Our target is a gamma-glutamylcyclotransferase from Deinococcus, with this sequence: MPADPTPDLPSSVFVYGTLMPDERYSGVASAAGAPERAERATLPGFVLHHLSPEGYPAVTPGAGTVHGWVLHYAPGTWAAALAHLDDLEGLHLRPPLYRRVPATPVTDAGTGRAWVYVYAREARLSAPGAVPVPSGRWTDVPDRHAPTPWPGDETEA

We start from this 66-residue minibinder: MTRKERREKILKEIRPRLKAFYEAEGIPESDDVTSENPTIEQAKEVAENVPYDIRKLIKRYIKELQ

Predicted complex (target, then binder):
């Protein structure tokens, strides 16, 4: 039997790293169509790390606040958008790279509901190159863009 | 730049990222893409089991082999 239907959960996701507007993979967040709304948000109860040389962040439960965005999708585009997000976040890996869990980010409109991708491989966070980001703002990481250069000649556009 | 030179440049980007990923995961160094010259089949298998950034680089490498 297929998995039980999920209760009425939001068609929205809290993003805090490469998926944010103007970040490296914001195009993945829009691959099935742009979010119908994006708003700045915070996510209390989580801590942020930057992973070098991977060049992307990880959040886990903890005594902190992470800064990011809630991306809201139309119901008709949500399933396709979610598939692109899950693929980027490596939910298909064994073990998964990230897990998608419900969360309650805070926006100017108050507390809402959204999905968040929580890092699932805790051993990585104890290894060299996992750097805490005490501000909870991945945009504060000075070298966040440097670790993943594309070979220049492969694509010119 | 020749296809060989592009291929080698892409591998130089893949290897340290893949090594760091495997070390963090406790995966043994015996995995083939950390070796000198992976085949198309080996590269495709690895691409299915790595994070998005590494997978994109491996796909570019495969393109240079074809």
């Amino acid at each position: 039997m297929p998995a039980d239907p999920t209760p009425d959960l939001p068609s929205s996701v809290f993003v805090y790293g490469t998926l944010m507007p103007d970040e490296r993979y914001s195009g993945v967040a829009s691959a099935a169509g742009a979010p119908e709304r994006a708003e700045r948000a915070t996510l209390p109860g989580f801590v942020l790390h930057h992973l070098s040389p991977e060049g992307y962040p990880a959040v886990t439960p903890g005594a902190g606040t992470v800064h990011g965005w809630v991306l809201h999708y139309a119901p008709g585009t949500w399933a396709a958008a979610l598939a692109h997000l899950d693929d980027l976040e490596g939910l298909h890996l064994r073990p998964p790279l990230y897990r998608r869990v419900p969360a309650t980010p805070v926006t100017d409109a108050g507390t809402g509901r959204a999905w968040v991708y929580v890092y699932a491989r805790e051993a990585r966070l104890s290894a060299p190159g996992a750097v805490p980001v005490p501000s909870g703002r991945w945009t504060d990481v000075p070298d966040r863009h440097a670790p993943t250069p594309w070979p220049g000649d492969e694509t010119e556009a | 730049m020749t296809r060989k030179e592009r291929r080698e440049k892409i591998l130089k980007e893949i290897r340290p990222r893949l090594k760091a990923f495997y070390e963090a995961e406790g995966i043994p160094e015996s995995d083939d893409v950390t070796s000198e010259n992976p085949t198309i089949e080996q590269a495709k298998e690895v691409a299915e089991n790595v994070p998005y950034d590494i997978r994109k680089l491996i796909k570019r490498y495969i393109k240079e082999l074809q």

The site on the target includes aromatic residues (Tyr25, Tyr56, Tyr119, Trp150), aliphatic ones (Val28, Leu88, Leu93, Leu97) and charged ones (Glu54, Asp87, Arg121, Arg124, Asp153). Every structure here is modelled, and every binding verdict is a prediction drawn from a modelled interface, with nothing measured.

Edits are always to the binder, and each candidate is built on and compared with the template, our best design so far. The first template is the starting design, which the modelling cannot place reliably on the target.

## Candidate 1

We begin in the third helix, with Arg55 to Leu and Glu64 to His. Neither old residue has a known partner. In silico, affinity declines relative to the template. The binder still has no settled position, so contacts cannot tell us why.

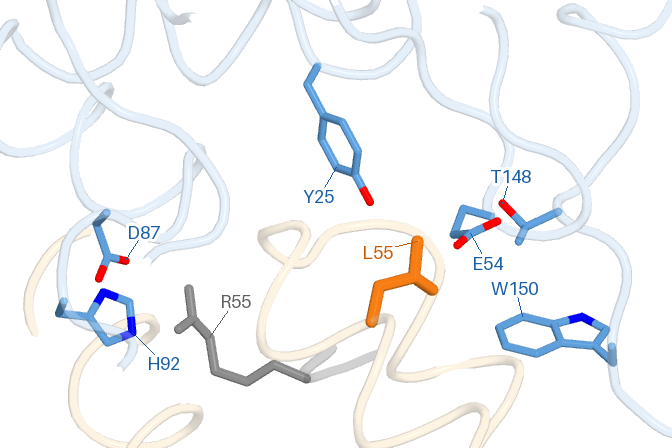
Arg55 to Leu near target Asp87 and His92, with the old side chain gray, the new one orange and target residues blue. Throughout, dashed lines are the polar contacts of just the one model drawn; a bond that most other predictions lack is treated as absent in the text.

## Candidate 2

Next come Arg17 to Leu in the first helix, Val50 to Tyr in a loop and Asp53 to Leu in the third helix, all without established contacts. The predicted consequence for complex formation is a loss. Trading charges for hydrophobic surface yields no dependable docking here.

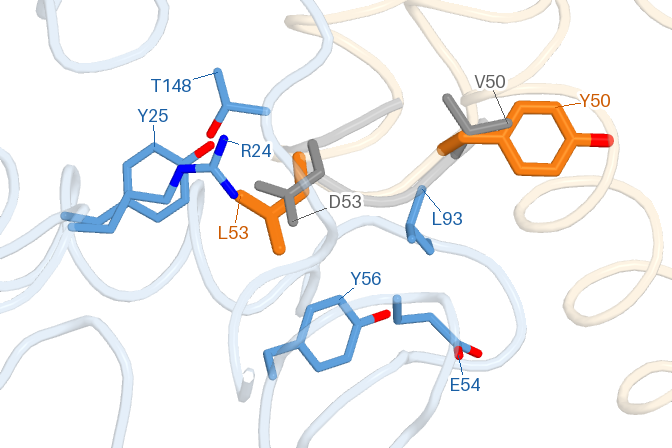
Asp53 to Leu and Val50 to Tyr, with target Arg24, Tyr25 and Leu93.

## Candidate 3

Now two third-helix arginines with no assigned partners change: Arg55 to Tyr and Arg60 to Leu. This variant is predicted to be a weaker binder than the template. Its placement remains uncertain, and we cannot separate the edits.

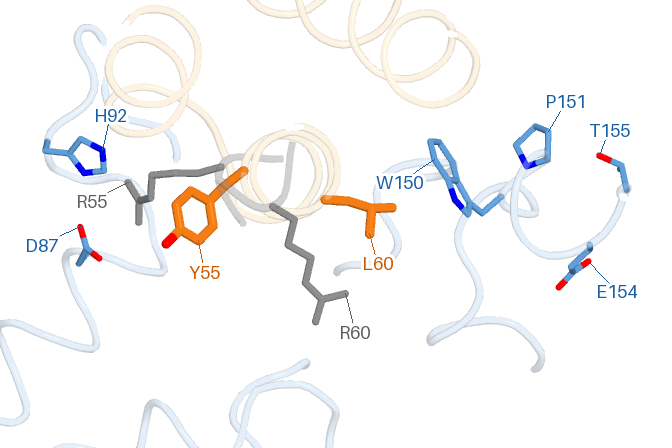
Arg60 to Leu and Arg55 to Tyr, with target Asp87, His92 and Trp150.

## Candidate 4

Here we have Glu13 to Asp in the first helix and Arg60 to Tyr in the third, again with no known contacts to begin with. The modelled interaction is essentially unaffected. Neither new side chain touches the target consistently, and the template stays.

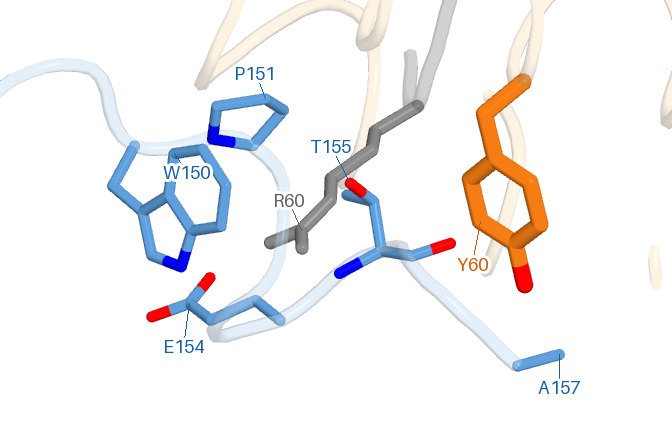
Arg60 to Tyr, with target Trp150, Pro151 and Glu154.

## Candidate 5

Take Tyr52 to Trp, Lys56 to Arg and Glu64 to Lys, all in the third helix and all without defined partners. With these introduced, the predicted verdict for binding is impairment. No trustworthy arrangement emerges to explain it.

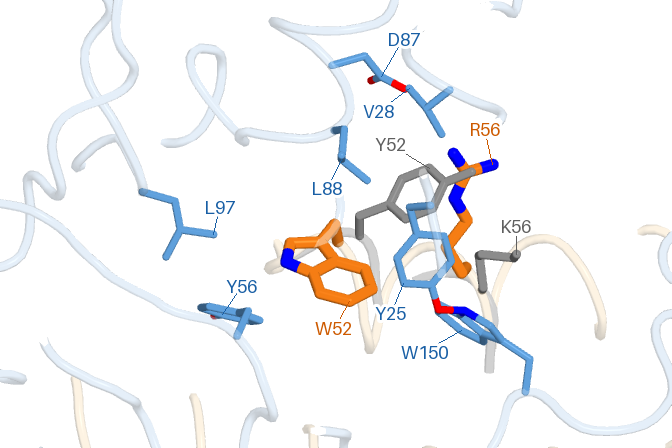
Tyr52 to Trp and Lys56 to Arg, with target Tyr25, Val28, Leu88 and Trp150.

## Candidate 6

Glu13 to Asp returns, paired with Asp53 to Leu; we have no contacts for either original residue. This variant is expected to bind about as well as the template. Asp13 rests against target Trp150 and Leu53 against target Tyr25, but these contacts bring no clear gain, so neither edit is kept.

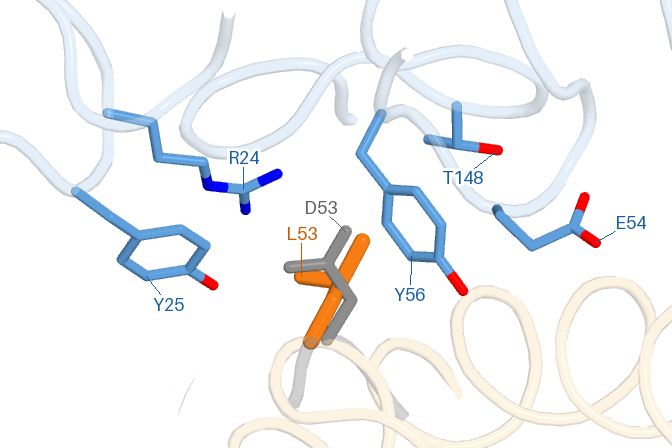
Asp53 to Leu, with target Arg24, Tyr25 and Glu54.

## Candidate 7

We move to Pro16 to Lys and Phe21 to Tyr, at first-helix positions with no established partners. Computed affinity improves greatly over the template.

The binder now has a defined position, in which Tyr21 hydrogen-bonds to target Arg121, something phenylalanine lacks the hydroxyl to do. Lys16 has no lasting contact, but removing a proline may steady the helix. Either edit could matter, and both enter the new template.

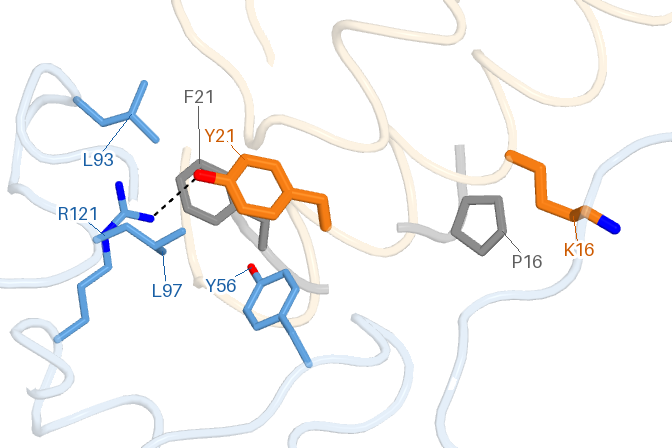
Phe21 to Tyr and Pro16 to Lys, with target Tyr56, Leu93, Leu97 and Arg121.

## Candidate 8

The edits are Lys9 to Arg and Arg55 to Met. Lys9, in the first helix, lies against target Trp150, while Arg55 forms a salt bridge with target Asp87. For complex formation, the prediction is a large loss.

Arg9 hydrogen-bonds to the backbone of target Pro149, but Met55 finds no regular partner. Binder Lys56 also loses its salt bridge to target Glu156, and binder Leu57 its contact with target Trp150. Removing the positive charge opposite Asp87 plausibly contributes.

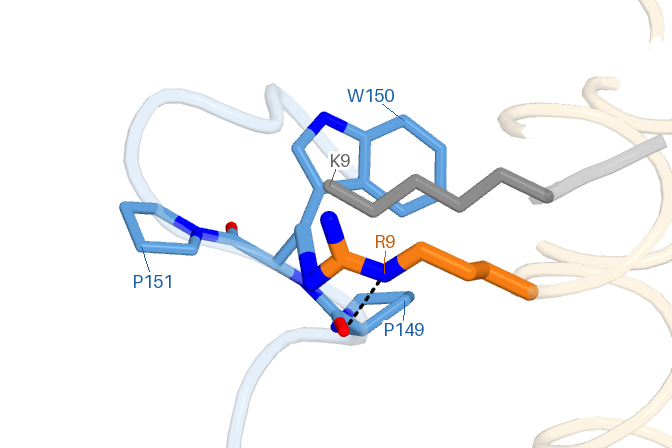
Lys9 to Arg, with target Pro149, Trp150 and Pro151.

## Candidate 9

Consider Pro51 to Gly and Leu57 to Ile. Pro51, in the loop just before the third helix, rests on target Leu97; Leu57, within that helix, meets target Pro149 and Trp150. The variant is predicted to be a much weaker binder, and it can no longer be placed reliably. Glycine removes a hydrophobic ring and loosens the backbone, a possible cause, though the edits are not tested apart.

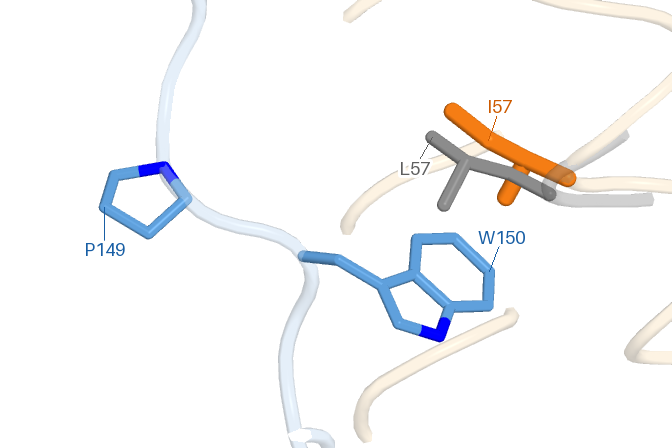
Leu57 to Ile, with target Pro149 and Trp150.

## Candidate 10

Now we have Glu25 to Val, Glu48 to Ile and Arg60 to Lys. Glu25, in the first helix, hydrogen-bonds to target Tyr119, forms a salt bridge with Arg121 and leans on Arg124, but sits near the target's like-charged Glu54. Glu48, in the second helix, grazes target His92 and Leu93, and Arg60 lies against target Trp150. The modelled interaction suffers.

Val25 only brushes target Glu54 and Arg124, Lys60 has just a light touch on Trp150, and Ile48 remains peripheral. Binder Asn49 gains a hydrogen bond to the target backbone, but binder Glu13, Arg17 and Asp53 lose contacts. Valine's inability to join the polar network probably contributes.

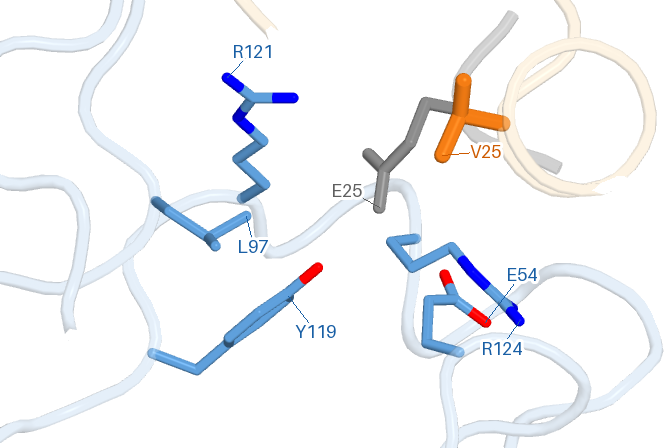
Glu25 to Val, with target Glu54, Tyr119, Arg121 and Arg124.

## Candidate 11

Next are Arg55 to Lys and Arg60 to Tyr, replacing partners of target Asp87 and Trp150 respectively. If we introduce these, the predicted verdict is impairment. Yet Lys55 keeps the salt bridge and Tyr60 still lies on the tryptophan, so the contacts do not explain it. Arginine's broad, flat charged group may simply fit one or both places better.

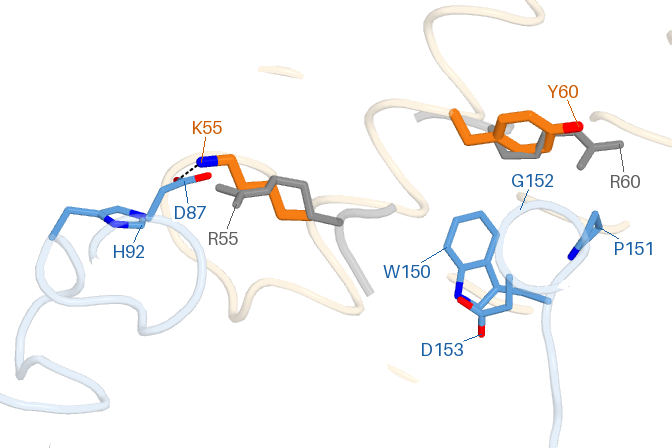
Arg55 to Lys and Arg60 to Tyr, with target Asp87, His92, Trp150 and Asp153.

## Candidate 12

This candidate combines Glu25 to Gln, Pro51 to Val and Leu57 to Tyr. Glu25 sits in the polar cluster around target Arg121, Pro51 on target Leu97, and Leu57 on target Pro149 and Trp150. We expect far weaker binding than the template's. The defined docking disappears, as it did when Pro51 last changed. Position 57 changed both times too, so the proline is only a suspect.

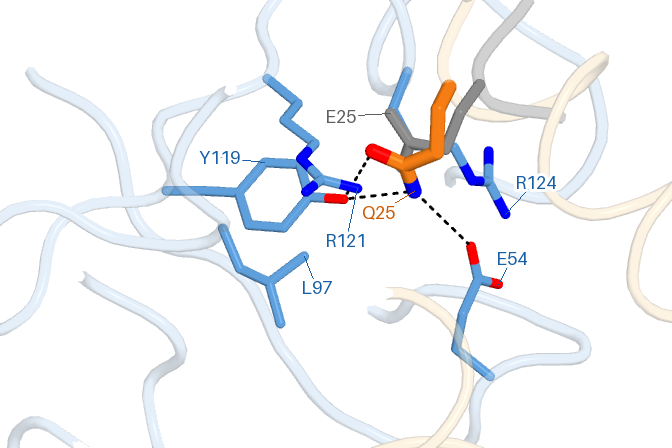
Glu25 to Gln, with target Glu54, Tyr119, Arg121 and Arg124.

## Candidate 13

Here the edits are Ile10 to Leu and Glu48 to Leu. Ile10, in the first helix, lightly touches target Trp150, and Glu48 skims target His92 and Leu93. In silico, affinity is on par with the template.

Leu10 sits more firmly on the tryptophan, while Leu48 stays marginal. Binder Asp53 gains a salt bridge to target Arg24, but binder Glu13, Arg17 and Lys56 lose contacts. The changes may cancel, and we keep the template.

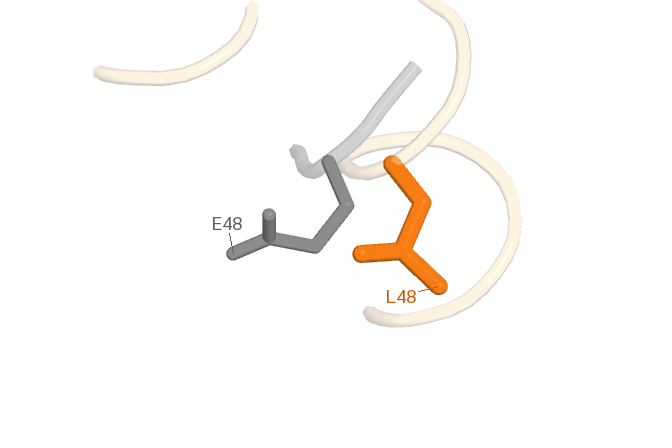
Glu48 to Leu, with no target residue near enough to draw.

## Candidate 14

We turn to Tyr52 to Asn and Arg60 to Ser. Tyr52 nestles against target Tyr25, Val28 and Leu88, and Arg60 against target Trp150. The computed effect on complex formation is a large loss, and the binder's position becomes uncertain. Both replacements are small and polar, so they probably leave these hydrophobic surfaces uncovered.

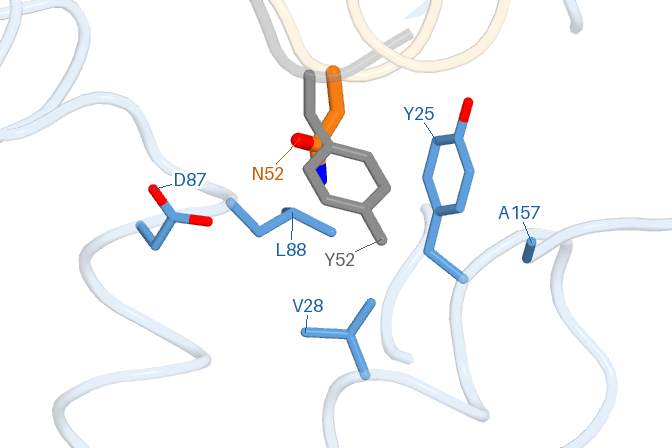
Tyr52 to Asn, overlaid on the template's pose, with target Tyr25, Val28 and Leu88.

## Candidate 15

Now come Arg55 to Lys and Lys56 to Tyr. The old residues form salt bridges with target Asp87 and Glu156 respectively. This variant is predicted to bind much more weakly, and it has no dependable placement. Tyrosine cannot form the Glu156 bridge and may be awkwardly bulky here, but Lys55 also appeared in an earlier loss, so either could be responsible.

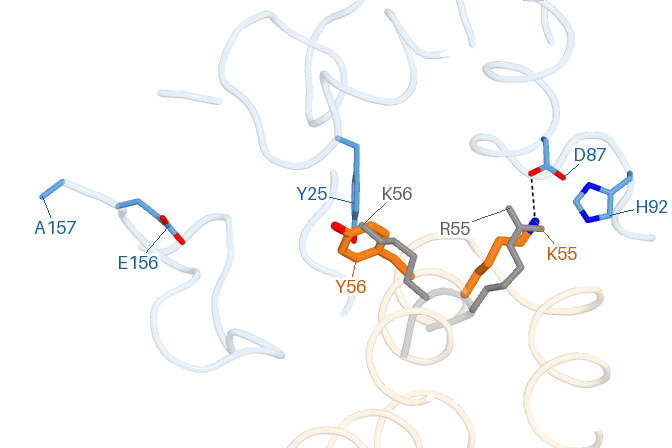
Lys56 to Tyr and Arg55 to Lys, with target Asp87, His92 and Glu156.

## Candidate 16

The edits are Ala20 to Lys and Ala43 to Leu. Ala20, in the first helix, just reaches target Pro53, while Ala43, in the second, has no consistent contact. The predicted interaction suffers.

Leu43 remains unengaged, and Lys20 brings a positive charge close to target Arg124. Binder Pro51 gains contact with target Leu93 and binder Glu25 moves away from target Glu54, but hydrogen bonds from binder Arg17 and Glu25 disappear. Repulsion at Lys20 may be shifting the helix.

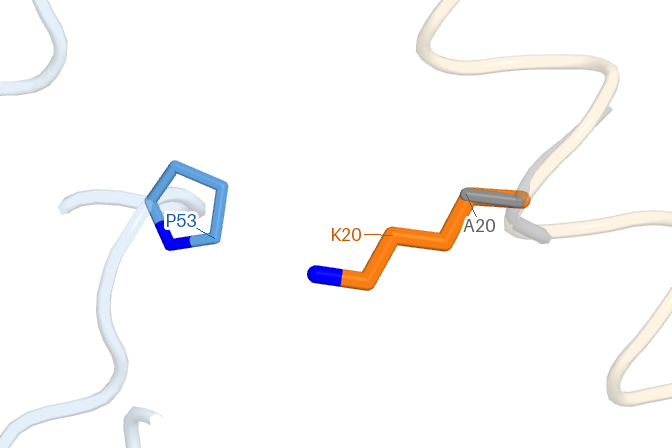
Ala20 to Lys beside target Pro53, with the template overlaid on the variant's pose.

## Candidate 17

Take Arg17 to Tyr together with Glu25 to Gln. Arg17 hydrogen-bonds to the backbone of target Pro147; Glu25 engages target Tyr119, Arg121 and Arg124, uncomfortably close to Glu54. With these edits, the predicted verdict is improvement.

Tyr17 keeps the backbone bond and adds packing against target Pro149. Gln25 hydrogen-bonds to target Glu54, Tyr119 and Arg121 while still leaning on Arg124. A neutral amide both donates and accepts hydrogen bonds, which likely suits this mixture of charges. Binder Leu57 picks up target Pro151, and binder Lys56 loses its salt bridge.

Both edits enter the template. Candidate 12 also carried Gln25, so its loss probably came from its other edits.

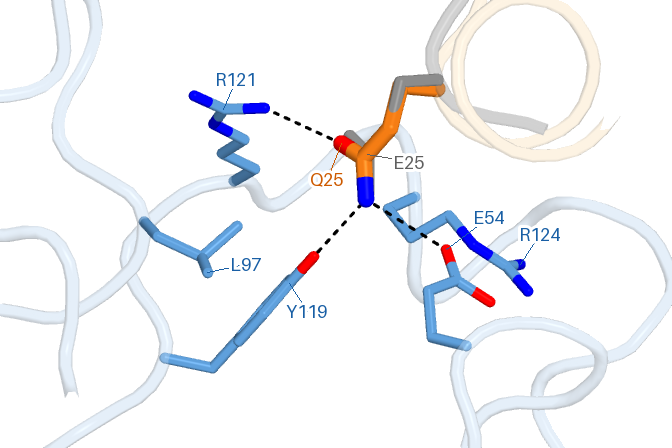
Glu25 to Gln among target Glu54, Leu97, Tyr119, Arg121 and Arg124.

## Candidate 18

Here we have Tyr17 to Arg, Val33 to Phe and Leu57 to Ile. Tyr17 contacts target Pro147 and Pro149, Val33 sits in a loop without a steady partner, and Leu57 rests on target Pro151. This variant is expected to bind more strongly than the template.

The restored Arg17 hydrogen-bonds to the backbone of target Thr148. Ile57 settles against target Trp150, as does binder Ile10, while Phe33 makes no regular contact. Better packing around the tryptophan may explain the gain, though no edit is isolated, and we keep all three. Since Ile57 is tolerated here, Pro51 to Gly looks the likelier cause of candidate 9's loss.

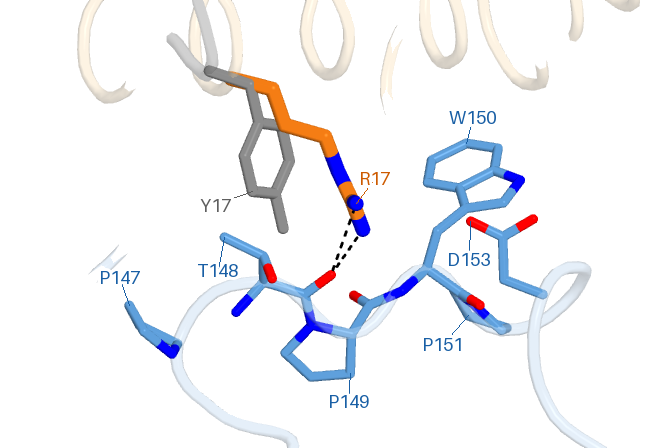
Tyr17 to Arg, with target Pro147, Thr148, Pro149 and Trp150.

## What this target wants

Candidate 18 is our best design, with a confidently modelled interface and far stronger predicted binding than the start. It carries Lys16, Tyr21, Gln25, Phe33 and Ile57: MTRKERREKILKEIRKRLKAYYEAQGIPESDDFTSENPTIEQAKEVAENVPYDIRKIIKRYIKELQ

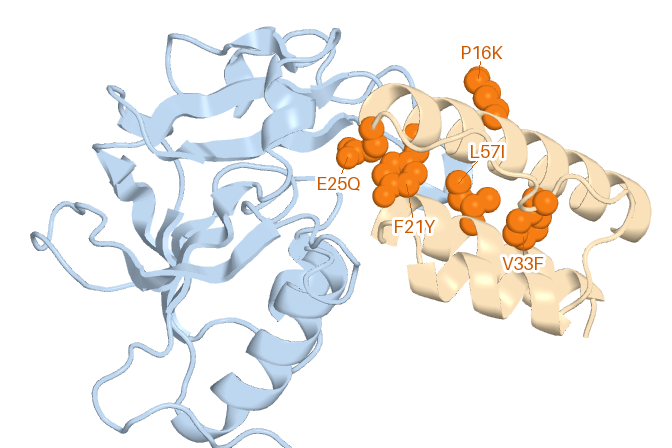
The final complex, with the target pale blue, the binder pale orange and side chains that differ from the start as orange spheres.

On the binder's first helix, the predictions favor hydrogen-bonding side chains: Tyr21 for target Arg121, a neutral Gln25 among target Glu54, Tyr119 and Arg121, and a donor at position 17 for the target backbone. Small Ala24 fits against target Pro53, its backbone bonding to target Arg124.

They also favor covering the hydrophobic patches. Binder Ile10, Glu13, Ile57 and Arg60 surround target Trp150, with Arg60 also bridging to target Asp153. Binder Pro51 rests on target Leu93 and Leu97, and binder Tyr52 on target Tyr25, Val28 and Leu88. At position 55 the preference appears to be arginine, which engages target Asp87 and His92; every candidate replacing it is predicted to bind more weakly, even with lysine.

Because the edits always come in groups, the cautions are inferences. The predictions favor keeping binder Pro51 and Arg55, avoiding small polar residues at positions 52 and 60, and putting neither valine at position 25 nor a positive charge at position 20, beside target Arg124.